# A nanobody on a phosphatase surface: reading the interface one substitution at a time

The target is a phosphotyrosine protein phosphatase from Sphingomonadales, one of the enzymes that remove phosphate from tyrosine residues. The sequence used may be a single domain of it. No laboratory measurements stand behind what follows: structures and binding effects alike are computational predictions.

Target sequence: MKKVLFVCSQNRLRSPTAEQIFADHPGIEVSSAGTNADADNPLTPELVRWADMIFVMERTHREKLQRRFRGDLKSARIICLSIPDDYAFMDDGLVRLLRAKVGPHLPWKQPYQVVSGFSLATAPSPPHIRA

The site combines helix residues, among them Gln20, Ile21, Phe22, Arg99 and Val114, with loop residues such as Asp24, Pro26, Trp108 and Phe118. Much of it is greasy, with a negative charge at Asp24 and a positive one at Arg99. The binder is a nanobody, and both chains are numbered sequentially from their first residue.

Starting nanobody: EVQLVESGGGLVQPGGSLRLSCAASGGTIYPQMTGWFRQAPGKEREFVAAIIPASGYEAYADSVKGRFTISADNSKNTAYLQMNSLKPEDTAVYYCAKRDPSLGTDWGQGTLVTVSS

Predicted structure:
């Protein structure tokens, strides 16, 4: 399970959109945060240590992350998406950009993880329904 | 908890096509994975296809790649399975499944597809 963190300034538009659209992607666990102290979910040392991969929206986010959390980053990969603060939450254009720029870094061909994700929850329908 | 209702099953000749629908109520399909499974008589339930509408993730079993296409219409809260070039071995009860945020799975009641030569 790869742990993925999405980071923008305020954690209101870009990083929550990314978190939502990748929330159920097989093989990853997602979260989002903001670099600003007044963000909806501000970055913490715990979140940074949790992450295996960090997507930042702008270069300034990477700089803040590396400066403020250098001891917490360990071996996490940081990828800058270069997505400006021009989009509303779940804007179709933003979603398209996130799919294009984040998608290539995620696991896509894992059919057994797809099956495992369903089989861990409940057995097939009750026997009288033709399991 | 989401309720799932499959429809679109029926009898079709080999080489034919059917479109299955999975209509959801009591929740949205948009961010969570929705999938199709099938079970032939005397066999175990097997994976067919899955989609996450929000991210564009799609996955297919090898036996159906190139013949089946999964899709979703978020405005109708419905997932679809377009089945083309049907074969007798595709005969099964097809079940829709949706993952929920609490790591559970919601299952539909199934729709029968019969491909008879």

In the starting model, CDR1 and CDR2 cover the helix residues and Asp24, while CDR3 reaches Phe118. Binder Arg99 forms a salt bridge with target Asp24. Each round below tests a change on the running best, which at first is this starting design.

## The CDR2 tip and the CDR1 loop

Round 1. Can the CDR2 tip carry a side chain? The substitution is p.Gly56Asn. Gly56 makes only glancing contact with target Arg99 and Trp108.

Result: The variant ranks far lower, and the running best stays. The model finds no placement for Asn56 that it trusts. A likely reason is that glycine, with no side chain, fits where a larger polar residue does not.

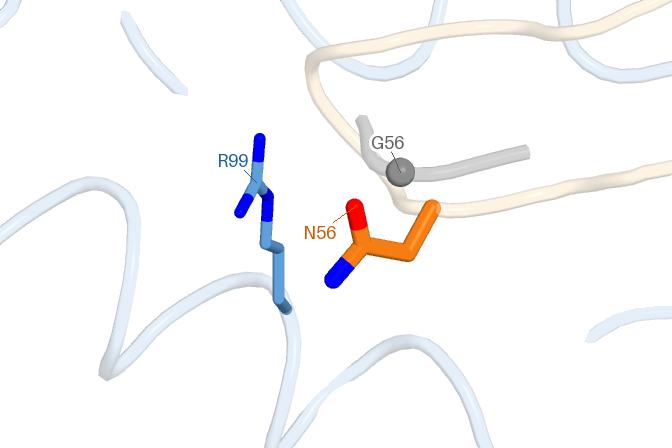
Close-up of p.Gly56Asn near target Arg99, with the old side chain in gray, the new one in orange and the target in blue. Throughout, dashed lines are the polar contacts of just the one model drawn; the discussion ignores those that don't recur across predictions.

Round 2. Does CDR1 tolerate more polarity and charge? Two substitutions come together, p.Gln32Ser and p.Met33Arg. Gln32 packs against target Asp24. Met33 packs against Asp24, Pro26, Val114 and Phe118, and its backbone hydrogen-bonds to Asp24.

Result: Predicted affinity is far lower, so neither change is kept. No reliable pose emerges. Arginine's charge probably suits the greasy surroundings of Met33 poorly, but the pair cannot be separated.

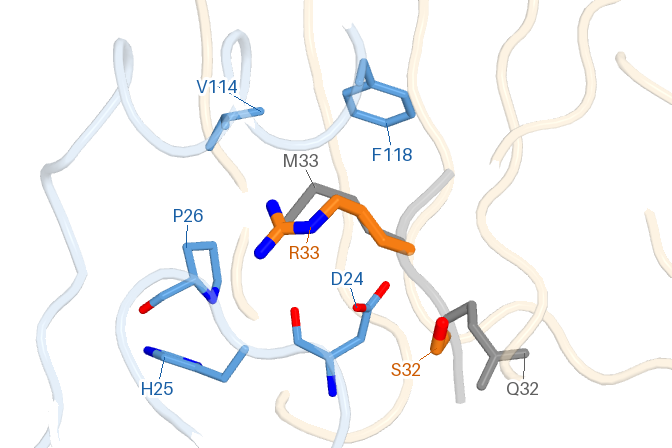
Close-up of p.Met33Arg and p.Gln32Ser, laid onto the earlier pose, with target Asp24, His25, Pro26, Val114 and Phe118.

Round 3. How much does a small polar side chain matter deeper in CDR1? The substitution is p.Thr34Ala, which removes a hydroxyl and a methyl group. Thr34 only grazes target Phe118.

Result: The change is predicted to destabilize the complex strongly, and it is dropped. Ala34 has no dependable modelled position. So slight a contact does not explain so large an effect.

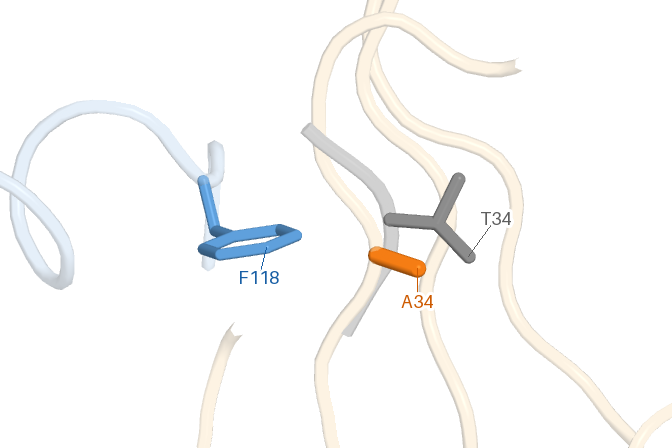
Close-up of p.Thr34Ala beside target Phe118.

Round 4. What does one extra methyl group do in CDR2? The substitution is p.Ser55Thr. Ser55 packs against target Phe22.

Result: This variant ranks higher and becomes the running best. Thr55 packs against both Ile21 and Phe22, and its backbone hydrogen-bonds to target Arg99. Elsewhere, binder Gln39 gains packing on Pro126 and binder Arg45 on Ala123. The added methyl plausibly helps by covering more of the greasy helix surface.

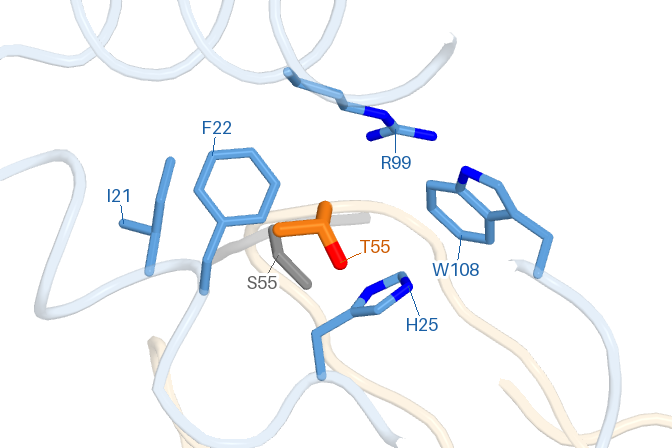
Close-up of p.Ser55Thr with target Ile21, Phe22, His25, Arg99 and Trp108.

## The CDR3 turn, the CDR2 edge and the CDR1 base

Round 5. Can a CDR3 position without a steady target contact take a charge? The substitution is p.Gly104Glu, next to Thr105, which does touch the target.

Result: Predicted affinity falls a long way, and Gly104 stays. The model offers no trustworthy pose for Glu104. The old contacts cannot account for this; the added bulk and negative charge may disturb the loop.

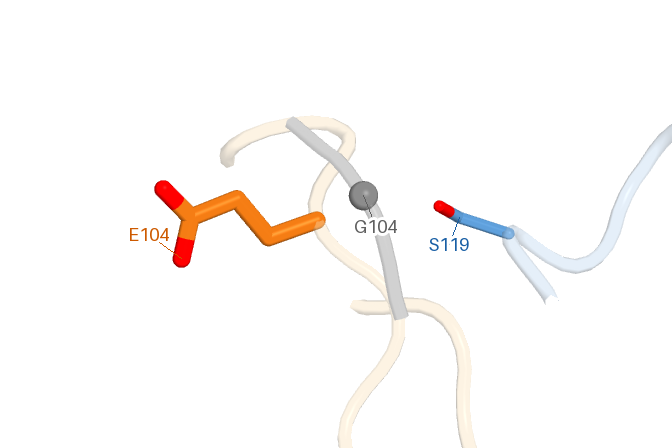
Close-up of p.Gly104Glu, laid onto the earlier pose, with target Ser119.

Round 6. Does the far edge of CDR2 accept a rigid residue? The substitution is p.Ala59Pro. Ala59 packs against target Gln110.

Result: The variant ranks far lower and is set aside. Pro59 cannot be placed with confidence. Proline restricts the backbone, which may be poorly tolerated here.

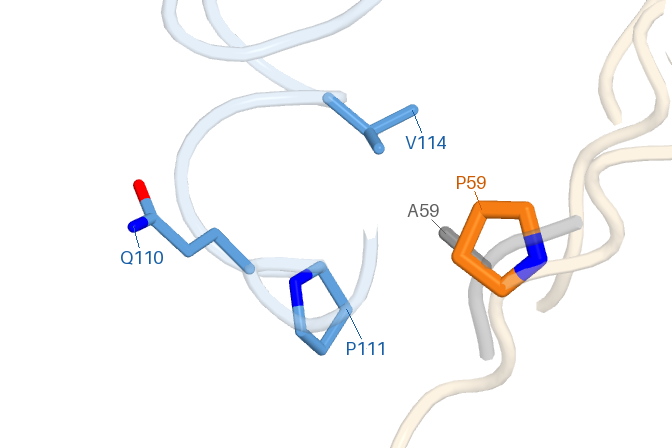
Close-up of p.Ala59Pro with target Gln110, Pro111 and Val114.

Round 7. Is there room for a small side chain at the base of CDR1? The substitution is p.Gly35Ser. Gly35 lies close to target Phe118 but hardly contacts it.

Result: The complex is predicted to be less stable, though the drop is not among the largest, and the running best stands. The nanobody shifts to a different pose, where Ser35 has only a marginal contact with target Phe89. Even a small side chain may be too much for the original arrangement.

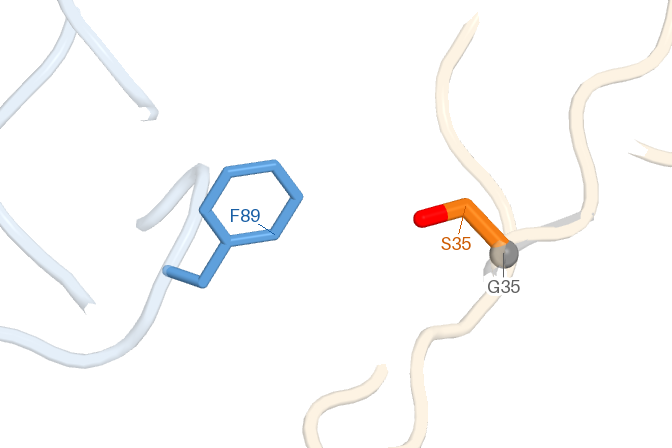
Close-up of p.Gly35Ser near target Phe89, with the old binder laid onto the new pose.

## The CDR1 tip and the central contacts

Round 8. Is proline the best residue for the CDR1 tip? The substitution is p.Pro31Thr. Pro31 packs against target Gln20 and Met90.

Result: Predicted affinity is higher, and Thr31 joins Thr55 in the running best. Thr31 packs against Gln20 and Ile21 instead. There are losses too: Met33 and binder Arg99 no longer pack against Asp24, nor Arg45 against Pro124. Contact with Ile21 may help, but the mixed changes leave the cause open.

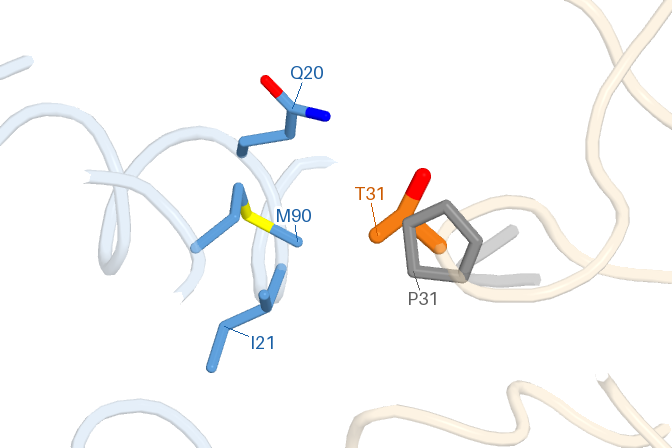
Close-up of p.Pro31Thr with target Gln20, Ile21 and Met90.

Round 9. Can the middle of the interface be filled with greasier side chains? p.Thr34Val and p.Ala50Tyr are made together. Thr34 grazes target Phe118, and Ala50, at the start of CDR2, grazes Val114.

Result: The pair ranks far lower, and both residues revert. No convincing pose is found. Tyrosine is much larger than alanine and may not fit, while valine lacks threonine's hydroxyl; either change could be responsible.

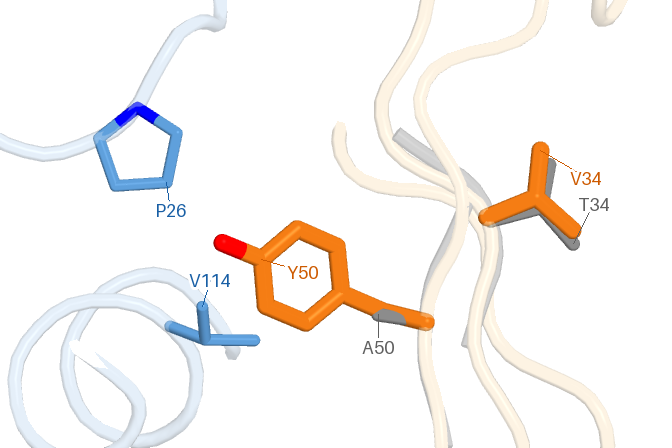
Close-up of p.Ala50Tyr and p.Thr34Val, laid onto the earlier pose, with target Pro26 and Val114.

Round 10. How much rests on Tyr57 and Thr105? The joint substitutions are p.Tyr57Gly and p.Thr105Asn. Tyr57 packs against target His25, Pro26, Trp108 and Val114. Thr105 packs against Phe118 and Ser119, and its side chain hydrogen-bonds to the backbone of Ser119.

Result: Together they are predicted to destabilize the complex severely, and neither is kept. The modelled placement is no longer credible. Glycine removes the whole aromatic ring, a probable loss, though the share due to Asn105 is unknown.

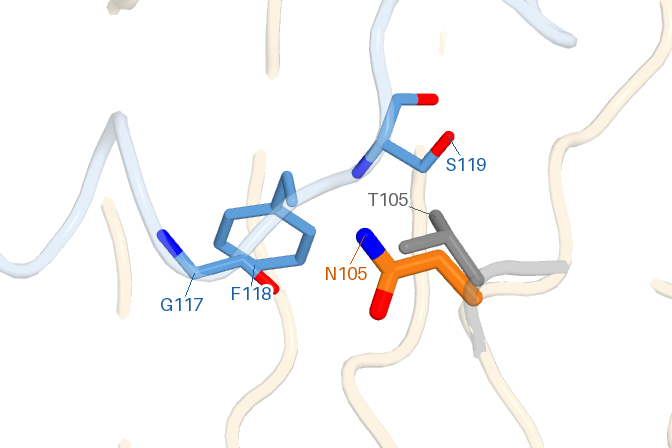
Close-up of p.Thr105Asn, laid onto the earlier pose, with target Gly117, Phe118 and Ser119.

Round 11. Would a rigid residue suit the CDR2 tip? The substitution is p.Gly56Pro, at the glycine that skims target Arg99 and Trp108.

Result: Predicted affinity is far lower, and Gly56 remains. Pro56 keeps the same slight contacts. The backbone of Ala54 gains a hydrogen bond to target Arg99, while Thr55 loses its packing on Ile21. These shifts hardly explain the size of the drop; lost backbone flexibility is one possibility.

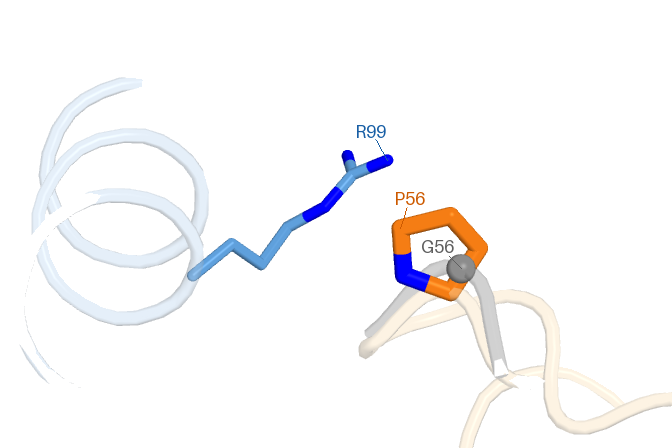
Close-up of p.Gly56Pro near target Arg99.

Round 12. Can the CDR1 tip trade packing for a hydrogen bond? The substitution is p.Thr31Asn. Thr31 packs against target Gln20 and Ile21.

Result: The variant ranks lower, and Thr31 is retained. The Asn31 side chain hydrogen-bonds to the backbone of Gln20, and binder Arg99 regains packing on Asp24, but the packing of residue 31 on Ile21 is gone. The new polar contact apparently does not make up for that loss.

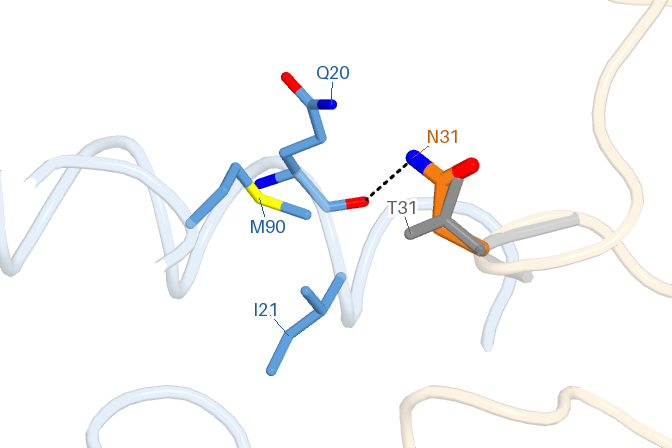
Close-up of p.Thr31Asn with target Gln20, Ile21 and Met90.

## The salt bridge and the tightly packed positions

Round 13. What if the CDR3 arginine loses its side chain? p.Arg99Ala is paired with p.Ala50Gly. Binder Arg99 forms the salt bridge with target Asp24, hydrogen-bonds through its side chain to the backbone of Gly117, and packs against Gly117 and Phe118. Ala50 skims Val114.

Result: The double variant ranks far lower and is rejected. It has no pose worth relying on. Alanine cannot form a salt bridge, which probably accounts for much of the loss, though Gly50 may contribute.

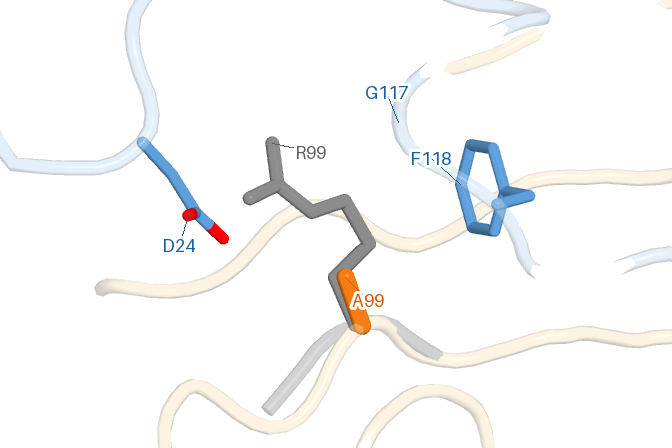
Close-up of p.Arg99Ala, laid onto the earlier pose, with target Asp24, Gly117 and Phe118.

Round 14. Can CDR2 take a charge and a large ring at once? The substitutions are p.Ala54Asp and p.Ala59Tyr. Ala54 packs against target Ile21, and Ala59 lightly touches Val114.

Result: Predicted affinity is much lower, so both alanines stay. The binding pose becomes uncertain. A negative charge beside greasy Ile21 is a plausible problem, as is tyrosine's bulk, and the test does not separate them.

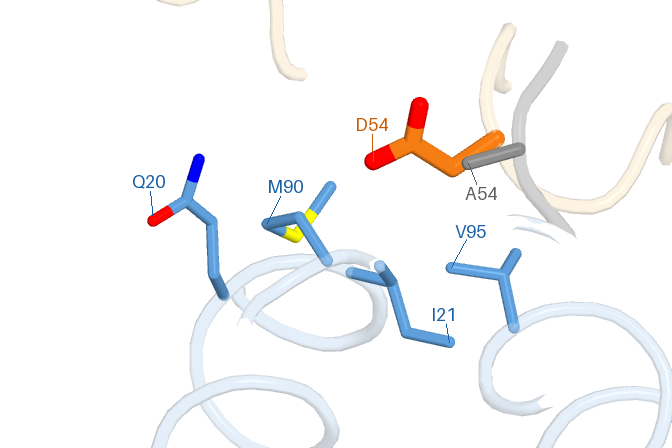
Close-up of p.Ala54Asp, laid onto the earlier pose, with target Gln20, Ile21, Met90 and Val95.

Round 15. Would a larger, greasy side chain work at the CDR1 base? The substitution is p.Gly35Leu, at the glycine beside target Phe118.

Result: It is predicted to destabilize the complex greatly, and Gly35 stays. Leu35 has no well-supported position. Leucine matches Phe118 in character, so its size is the likelier obstacle.

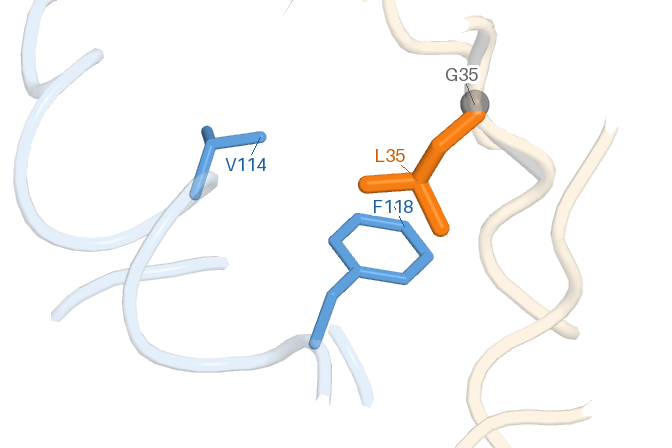
Close-up of p.Gly35Leu, laid onto the earlier pose, with target Val114 and Phe118.

Round 16. Does the Tyr57 hydroxyl matter, and does Leu103 need its side chain? The paired substitutions are p.Tyr57Phe and p.Leu103Gly. Tyr57 packs against target His25, Pro26, Trp108 and Val114; Leu103, in CDR3, has no steady target contact.

Result: The pair ranks higher, and both changes enter the running best. Phe57 keeps all four packing partners, Gly103 still has no steady contact, and binder Arg99 again packs against Asp24. The aromatic ring seems sufficient without its hydroxyl, but the gain cannot be assigned to either substitution.

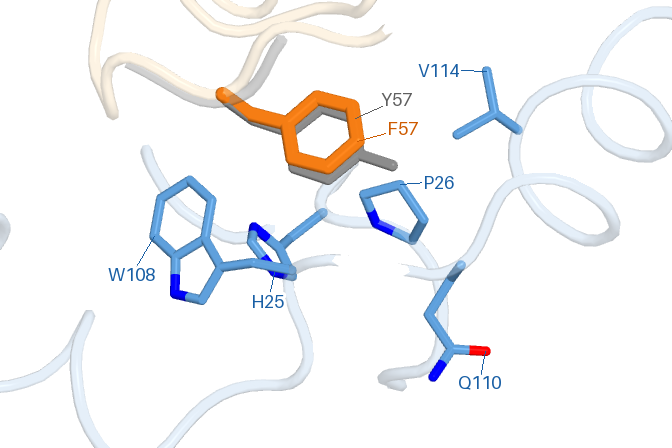
Close-up of p.Tyr57Phe with target His25, Pro26, Trp108, Gln110 and Val114.

Round 17. Can a large aromatic replace the small residue at the start of CDR3? The substitution is p.Ala97Phe. Ala97 packs against target Phe118.

Result: The variant ranks far lower, and Ala97 stays. Phe97 cannot be positioned reliably. Phenylalanine is much bulkier, so lack of space is the probable reason.

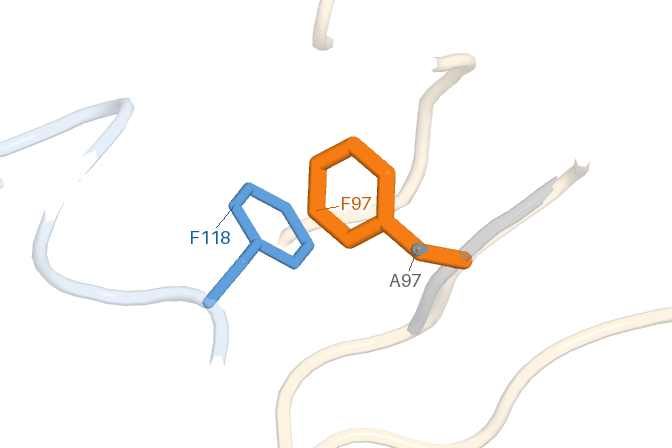
Close-up of p.Ala97Phe, laid onto the earlier pose, with target Phe118.

## The whole interface

The overall best is the design from round 16, which carries p.Pro31Thr, p.Ser55Thr, p.Tyr57Phe and p.Leu103Gly. It ranks far higher than the starting nanobody, and its modelled interface is held with moderate confidence.

Final nanobody: EVQLVESGGGLVQPGGSLRLSCAASGGTIYTQMTGWFRQAPGKEREFVAAIIPATGFEAYADSVKGRFTISADNSKNTAYLQMNSLKPEDTAVYYCAKRDPSGGTDWGQGTLVTVSS

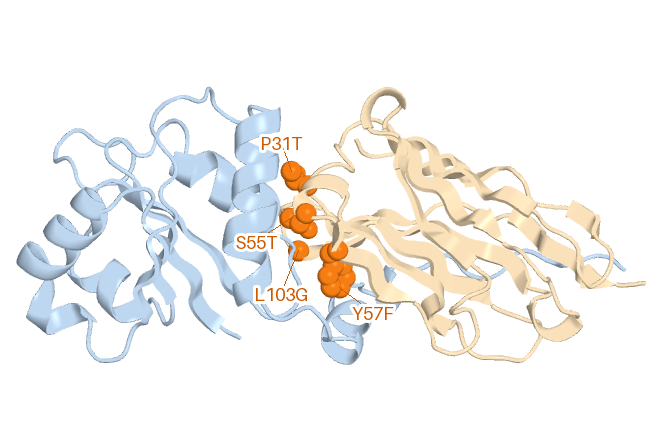
The whole final complex, with the target in pale blue, the binder in pale orange and the side chains that differ from the start as orange spheres.

## What this target wants from a binder

The predictions favor small side chains with some greasy character against the helix around Ile21. Threonine does best of the residues tried at positions 31 and 55, and Ala54 also packs there. Position 57 calls for an aromatic ring to sit among His25, Pro26, Trp108 and Val114; phenylalanine keeps every contact that tyrosine made.

At position 99 the binder benefits from a positive charge facing target Asp24, although the one test of its removal also changed Ala50. Met33 offers greasy packing near Pro26, Val114 and Phe118, and Thr105 adds packing and a hydrogen bond at Phe118 and Ser119. Both were altered only alongside other residues, so their separate worth is less certain.

The predictions also favor leaving the tight spots alone. Gly35 and Gly56 each fare worse with both replacements tried, and Ala97 does not accept phenylalanine. Thr34 is best kept, even though its contacts do not show why. Proline at 59 and glutamate at 104 are best avoided, as, more tentatively, are bulk at 50 and negative charge at 54. Light contact with the target does not mean a position is free to change.